# Nanobody replacements against a Holliday junction resolvase

The target is the Holliday junction resolvase of Fervidicola ferrireducens.

Target sequence: MEYHFVIPGRPVPAPRMTNKSKFVRPEALRYLEYKEKIGWFAQKSGVTKIDTDIEVECRFFINGGREPDIDKLVKAILDGLNGIAWSDDSKVRRIIAEKLGSKTEYAEVMIREYQLQNR

Starting nanobody, numbered sequentially along the chain: QVQLVESGGGLVQAGDSLRLSCAASGRTSDIYSMGWFRQAPGKERERVASILLLAGLTDYADSVKGRFTISRDNAKRTLYLQMNTLKPEDTAVYYCAAQLRGDWSYWGQGTQVTVSS

Predicted complex (target, then binder):
Amino acid sequence: MEYHFVIPGRPVPAPRMTNKSKFVRPEALRYLEYKEKIGWFAQKSGVTKIDTDIEVECRFFINGGREPDIDKLVKAILDGLNGIAWSDDSKVRRIIAEKLGSKTEYAEVMIREYQLQNR
Amino acid sequence: QVQLVESGGGLVQAGDSLRLSCAASGRTSDIYSMGWFRQAPGKERERVASILLLAGLTDYADSVKGRFTISRDNAKRTLYLQMNTLKPEDTAVYYCAAQLRGDWSYWGQGTQVTVSS
């Protein structure tokens, strides 16, 4: 089983959240909106929950500027797919991630069943 | 817990318009998206339209594109479905639903829409 989809627009990193998470700041709102978009485009591409262990591959296409940290970009993808592609993040056994230069900005996501024999 | 109450259904003629409303109450802050589903007798329930509550993106079933419009009034916590150019094939019970963590967890009791030829 394999899914492949694109999230259009500049990838948005997960911010550092405060202990007062009930208060929404502008960067936190942009993240929450992006997280919604991740799940939306996944579902439009036919993504449903996978019951097995999972591998996620992410490519982030960014057109210059101050590039977000790749770990925060990965966290956004995992948060956006939690409850959509899997029941909880503990299902994810492998992550492959890359930041790439491009004039068109987007994130590309592939989701596969994780199989040790394919190593 | 979220409670959803639909209203606005009824009997109309083909070509007429109808507007459904869904009042949401309770703990609505965790809702991810809302949508309208319908079920005709002997058929499976199908998604008609959905909307993301923060980003505002909308999506429609092919059978209703151009005729139906989903919208939301945040101040009133109300979801709407404007149904134009109604056809007999649109006859169904219409359900309001709210989605958390990718699952459609909360459902209204439904409102009947009947379109006569």

Every structure and outcome here comes from prediction, and no affinity has been measured.

## CDR2 and CDR3 along the target helix

The first mutant combines T58R and Q99Y, and computed binding goes down. In the parent, here the starting design, T58 only grazes target W40, while Q99 in CDR3 hydrogen-bonds to target Q43. The mutant cannot be placed reliably. Losing that bond is a plausible cause, though the arginine could also contribute.

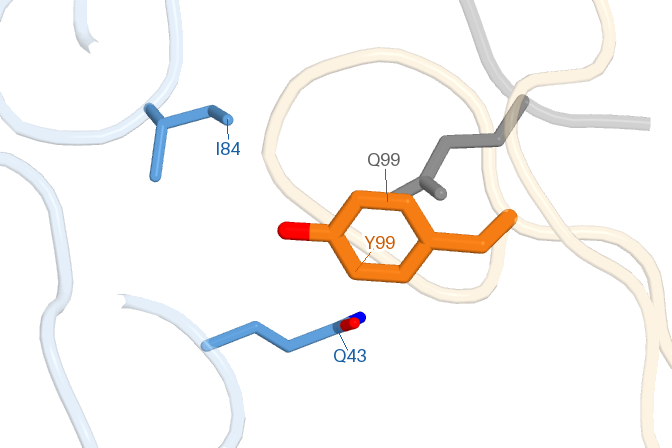
Q99Y with target Q43 and I84; close-ups show old side chains in gray, new ones in orange and target residues in blue. These views use one predicted model apiece and draw its polar contacts as dashes; the description keeps to bonds found in a majority of the models.

With L52D and L57Q, computed binding again goes down. Both leucines lie in CDR2, with L52 against target E36 and W40, and L57 against target K37, W40 and F41. No trustworthy pose emerges. Polar groups probably cover this aromatic patch poorly, and the aspartate would bring negative charge near E36.

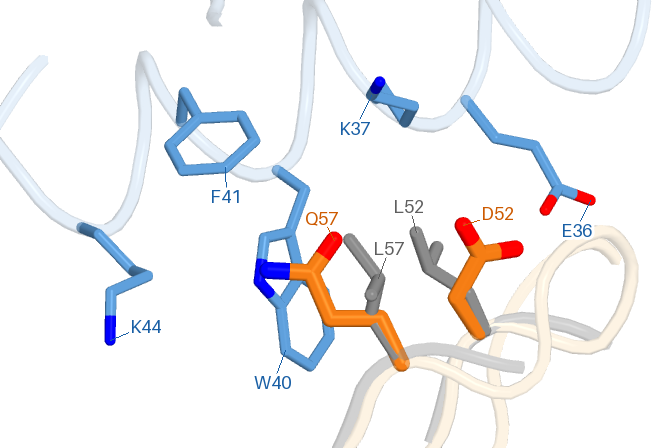
L57Q and L52D laid onto the parent's pose, with target E36, K37, W40, F41 and K44.

L52P with R101Q also lowers computed binding, leaving the docking uncertain. The parent's R101 merely brushes the target's N82–I84 loop, whereas L52 rests on the helix. Proline may distort CDR2, but this pair cannot separate the two effects.

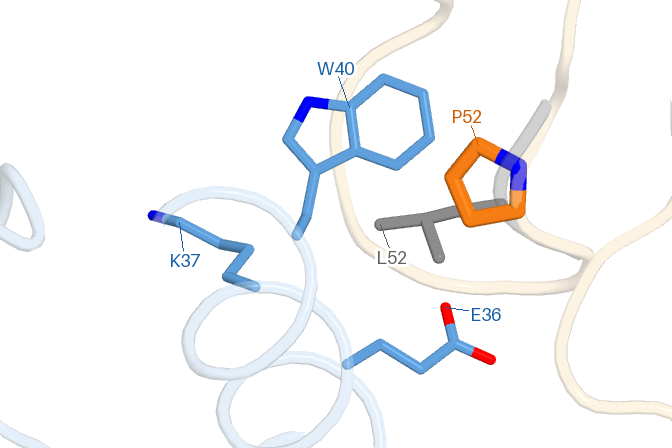
L52P laid onto the parent's pose, with target E36, K37 and W40.

Computed binding goes up with L52G and L100E, and this mutant becomes the parent. Glycine hardly reaches target E36 and W40, and binder S50 loses its packing on W40, but the backbone of binder L53 gains a hydrogen bond to E36. Removing the leucine may let the loop settle against the helix. Position 100 has no stable contact before or after, so its share is unknown.

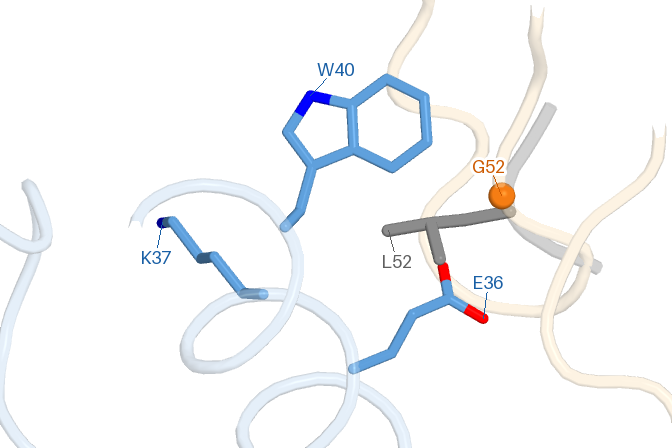
L52G with target E36, K37 and W40.

G52A and L53Y together push computed binding up, and both are carried forward. Alanine restores packing on target W40, while position 53 keeps its backbone bond to target E36. A methyl group may fill the space without crowding it, although the tyrosine's contribution is not isolated.

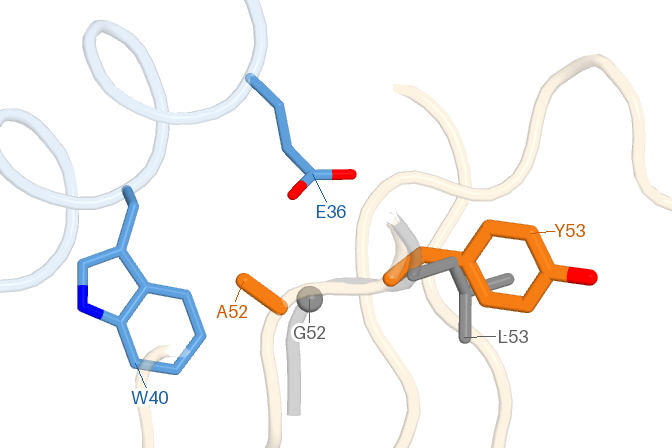
G52A and L53Y with target E36 and W40.

## CDR1 and the tip of CDR2

For I31L with L54V, computed binding goes down. Position 31 in CDR1 skims target E36 either way. V54 retains the leucine's packing on target L32, E33 and E36 and its backbone bond to E36, but binder L57 slips off target F41. A small shift of CDR2 could be responsible.

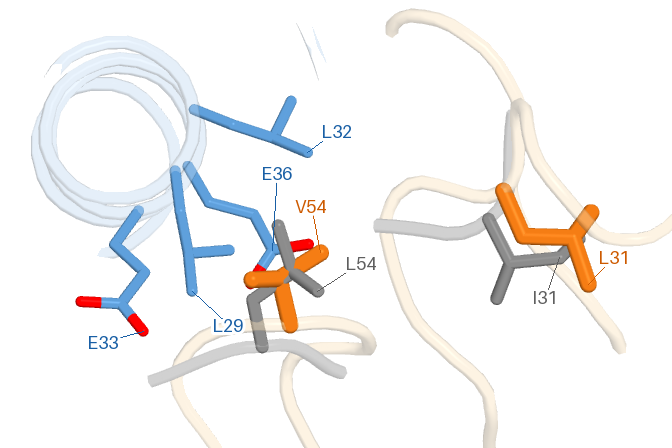
L54V and I31L with target L29, L32, E33 and E36.

Pairing S33G with R101H sends computed binding far down. Binder S33 only just reaches target W40, and R101 target G83 and I84, so these light contacts hardly account for a model that no longer docks convincingly. Glycine might loosen CDR1, or histidine might fit poorly beside the target loop.

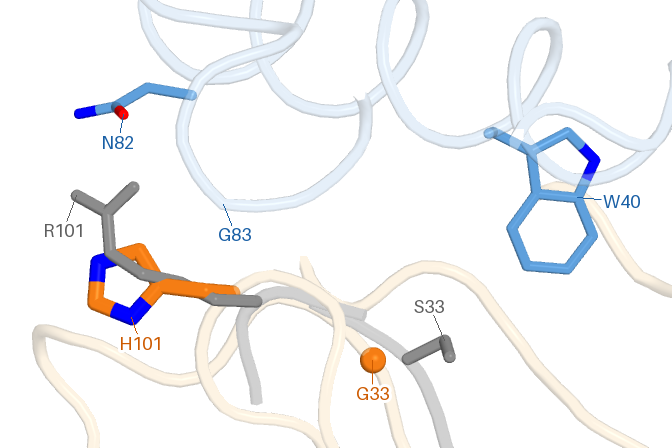
R101H and S33G with target W40, N82 and G83.

Y53F with L54I leaves computed binding about level, so the parent stays. Both backbone bonds to target E36 survive, and isoleucine covers the same residues as leucine. Binder Y32 gains packing on target E36 and G39 and a hydrogen bond to the E36 backbone, with no evident net benefit.

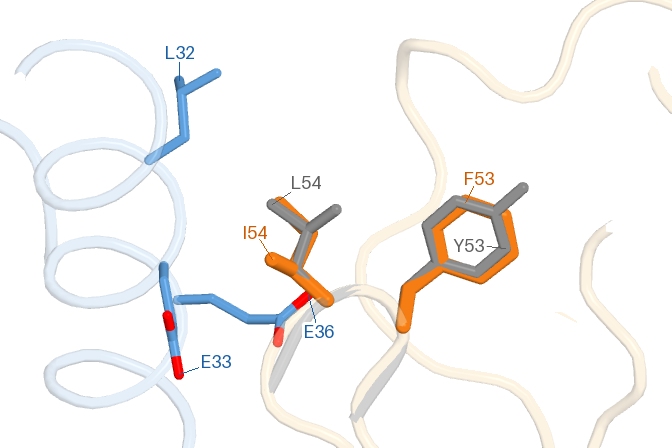
L54I and Y53F with target L32, E33 and E36.

Computed binding goes down when Y32F joins L54F. Where the tyrosine grazed target E36, F32 packs on target E36, G39 and I84, and F54 adds target L29 to the leucine's contacts. The wider contact does not explain the decline; the missing hydroxyl or the bulk at 54 could matter.

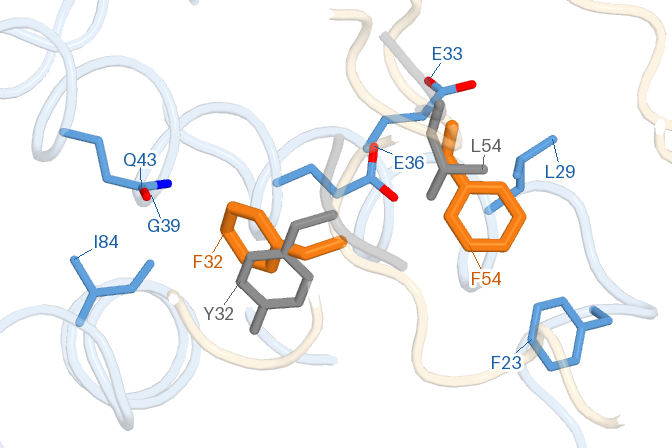
L54F and Y32F with target F23, L29, E33, E36, G39, Q43 and I84.

L57I and Q99M drive computed binding far down, and no dependable pose remains. The parent's L57 lies on target W40 and F41, where isoleucine's earlier branch might fit badly. Methionine cannot reproduce Q99's amide hydrogen bond to target Q43. Both mutants that remove Q99 fare poorly, though each carries another replacement.

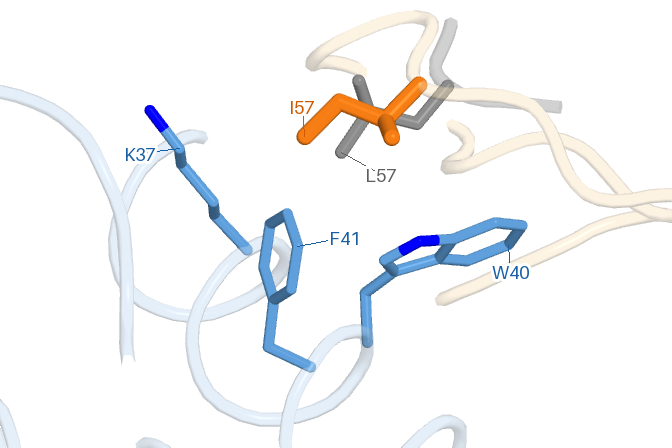
L57I with target K37, W40 and F41.

On its own, L54I leaves computed binding essentially unchanged and is not kept. Packing on target L32, E33 and E36 persists, as does the backbone bond to E36. The two aliphatic shapes appear interchangeable here, which suggests that the earlier Y53F was close to neutral too.

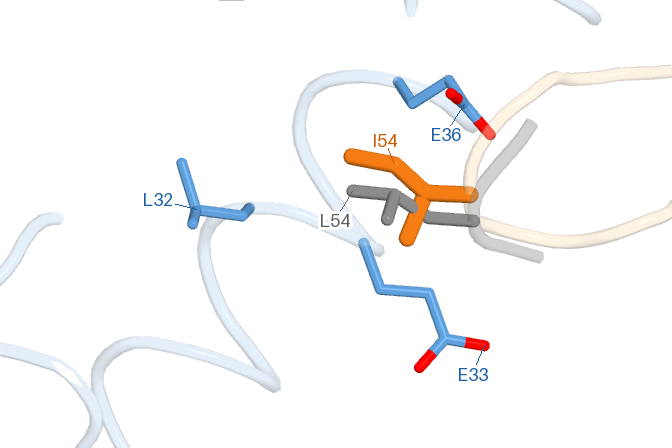
L54I with target L32, E33 and E36.

With L54N and L57E, computed binding goes down sharply. N54 keeps the backbone bond and adds another hydrogen bond to target E36, but gives up target L32 and E33. E57 still lies on target W40 and F41, putting a carboxylate against aromatic rings. The extra bond probably cannot repay the lost hydrophobic cover and the cost of stripping water from that charge.

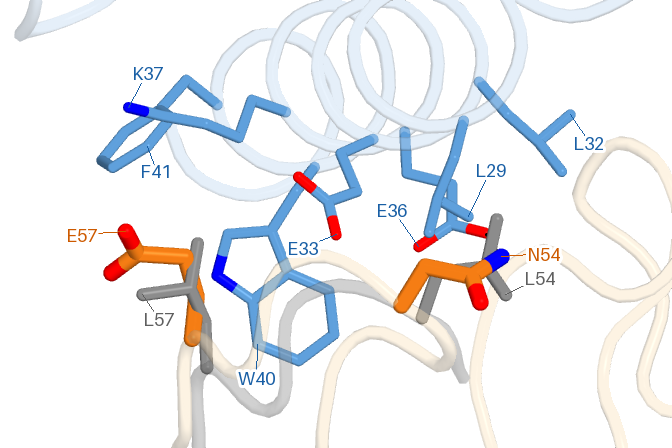
L54N and L57E with target L29, L32, E33, E36, K37, W40 and F41.

## Around target W40 and the G83 loop

Next come I51V and D59M, for which computed binding goes down. The nanobody adopts a different pose, and position 51 loses its faint contact with target W40. M59 packs on W40 as the aspartate did but cannot form its salt bridge with target K44, which may have helped set the orientation.

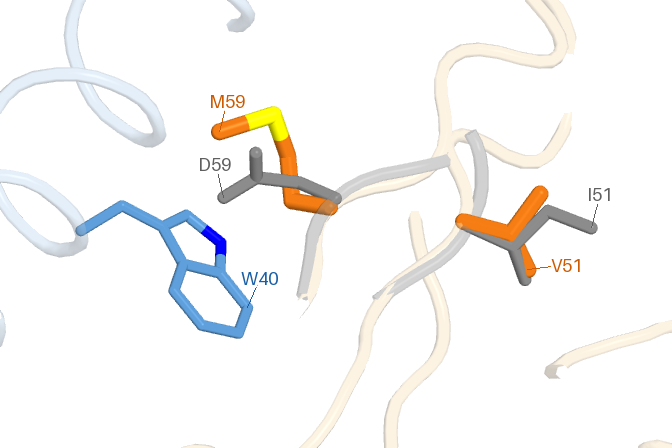
D59M and I51V with target W40, the parent laid onto the new pose.

R101Q alone makes little difference to computed binding, and the parent is retained. Glutamine brushes target G83 and I84 just as arginine does, so the charge seems dispensable in this parent. That points toward proline as the problem in the earlier L52P pair, although the background differed.

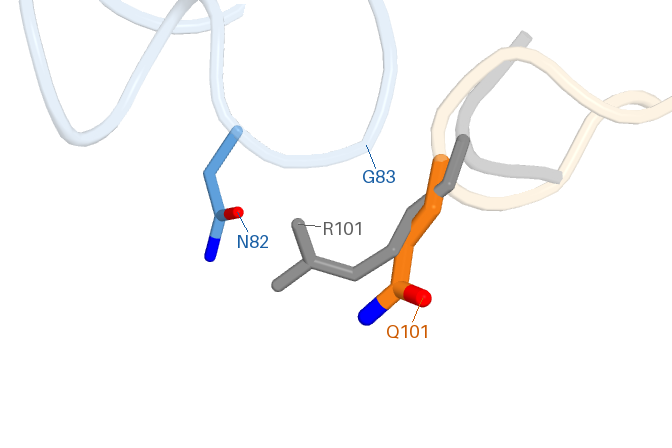
R101Q with target N82 and G83.

The single replacement S33I makes computed binding go up and enters the parent. Serine scarcely met target W40, whereas isoleucine packs against it, plausibly giving the indole a better hydrophobic partner. Binder Y32 also gains packing on target K35 and E36, and binder R101 on target G83.

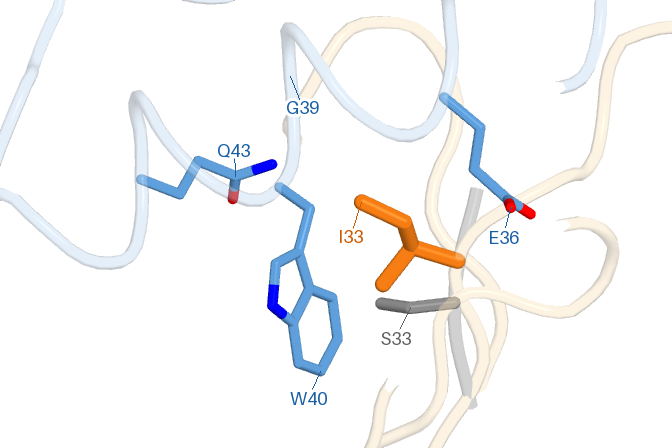
S33I with target E36, G39, W40 and Q43.

Computed binding goes up again with Y53L and L57F, which form the new parent. Position 53 regains its original leucine and keeps the backbone bond to target E36. F57 holds target W40 and F41 and extends to target K37, while binder Y32 leaves target K35. A ring should suit two aromatic neighbours and a lysine's aliphatic stem, but the credit belongs to the pair.

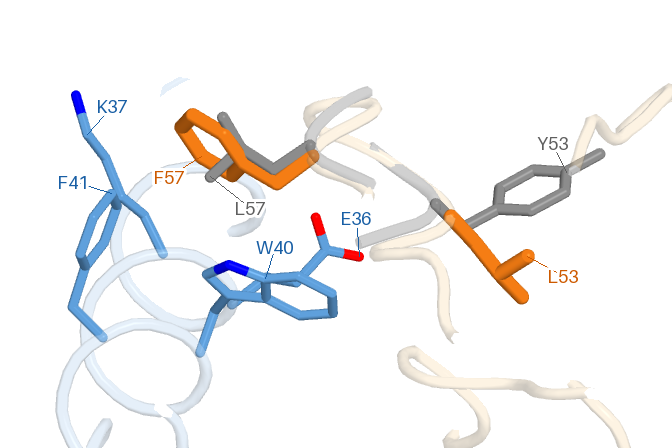
L57F and Y53L with target E36, K37, W40 and F41.

L53F with T58P brings computed binding down. The backbone bond from 53 to target E36 remains, and position 58 still only grazes target W40, so the contacts offer no explanation. Proline may strain the backbone next to binder F57, or leucine may be preferred at 53.

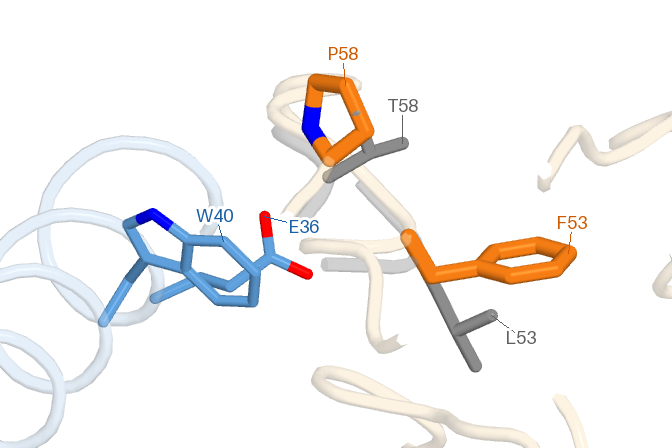
L53F and T58P with target E36 and W40.

After D59Y alone, computed binding goes far down. Both side chains pack on target W40, and this parent shows no salt bridge from D59, so no lost contact accounts for the drop. Since the methionine mutant also declined, the aspartate's small size or its charge may matter.

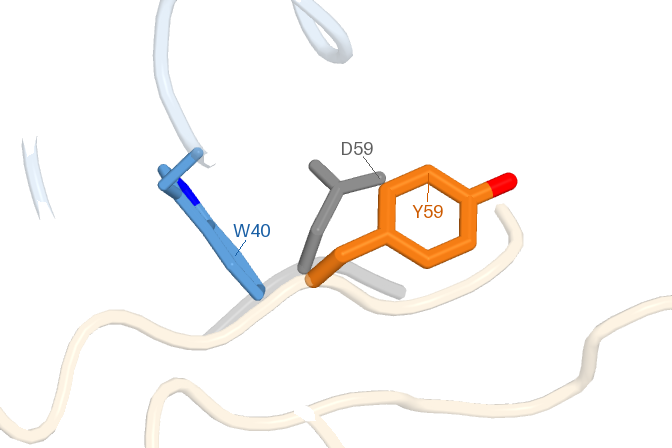
D59Y with target W40.

F57Y holds computed binding roughly steady and is not adopted. Tyrosine meets target K37, W40 and F41 just as phenylalanine does, suggesting that the ring does the work and the hydroxyl is simply tolerated.

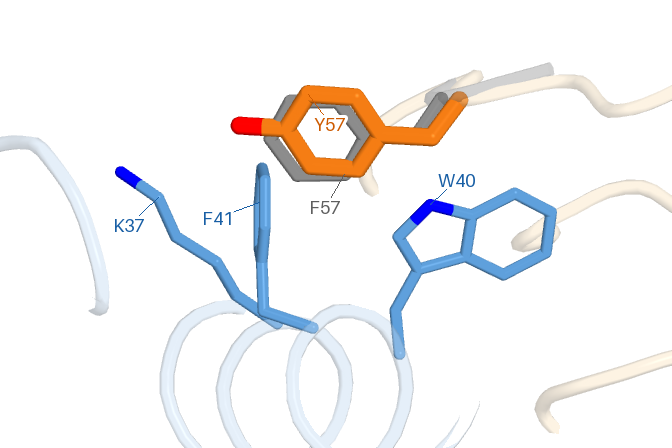
F57Y with target K37, W40 and F41.

## What the target wants

The best design is the parent established by Y53L and L57F. It differs from the start by S33I, L52A, L57F and L100E, has a confidently modelled interface, and its computed binding is far higher.

Final sequence: QVQLVESGGGLVQAGDSLRLSCAASGRTSDIYIMGWFRQAPGKERERVASIALLAGFTDYADSVKGRFTISRDNAKRTLYLQMNTLKPEDTAVYYCAAQERGDWSYWGQGTQVTVSS

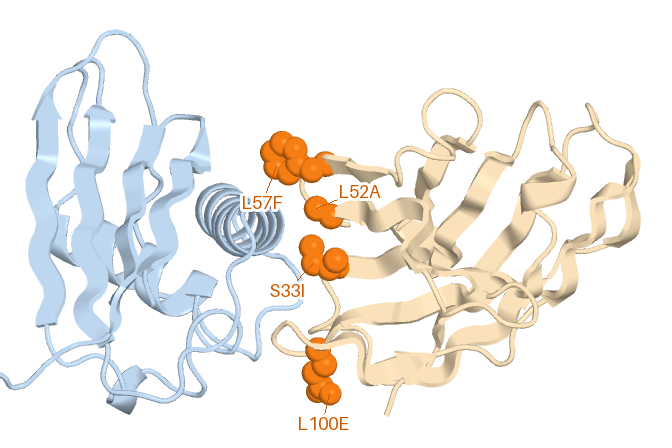
The whole final complex, with the target pale blue, the binder pale orange and side chains that differ from the start as orange spheres.

The predictions favor a binder built around target W40 and E36. W40 is covered by binder S50, isoleucine at 33, a small residue such as alanine at 52, aspartate at 59, and phenylalanine or tyrosine at 57, which also reaches target K37 and F41. Target E36 takes hydrogen bonds from the backbone of binder residues 53–55, with binder Y32 alongside. Leucine or isoleucine at 54 covers target L32 and E33.

At the edge, the models favor keeping binder Q99 bonded to target Q43, and binder D103 forms a salt bridge with target K49. Binder R101 ends up hydrogen-bonded to target N82 and the S87 backbone, though glutamine served equally in an earlier parent.

The clearest thing to avoid is tyrosine at 59. On evidence from paired replacements only, the predictions also disfavor aspartate at 52, asparagine at 54, glutamine or glutamate at 57, proline at 52 or 58, and loss of Q99.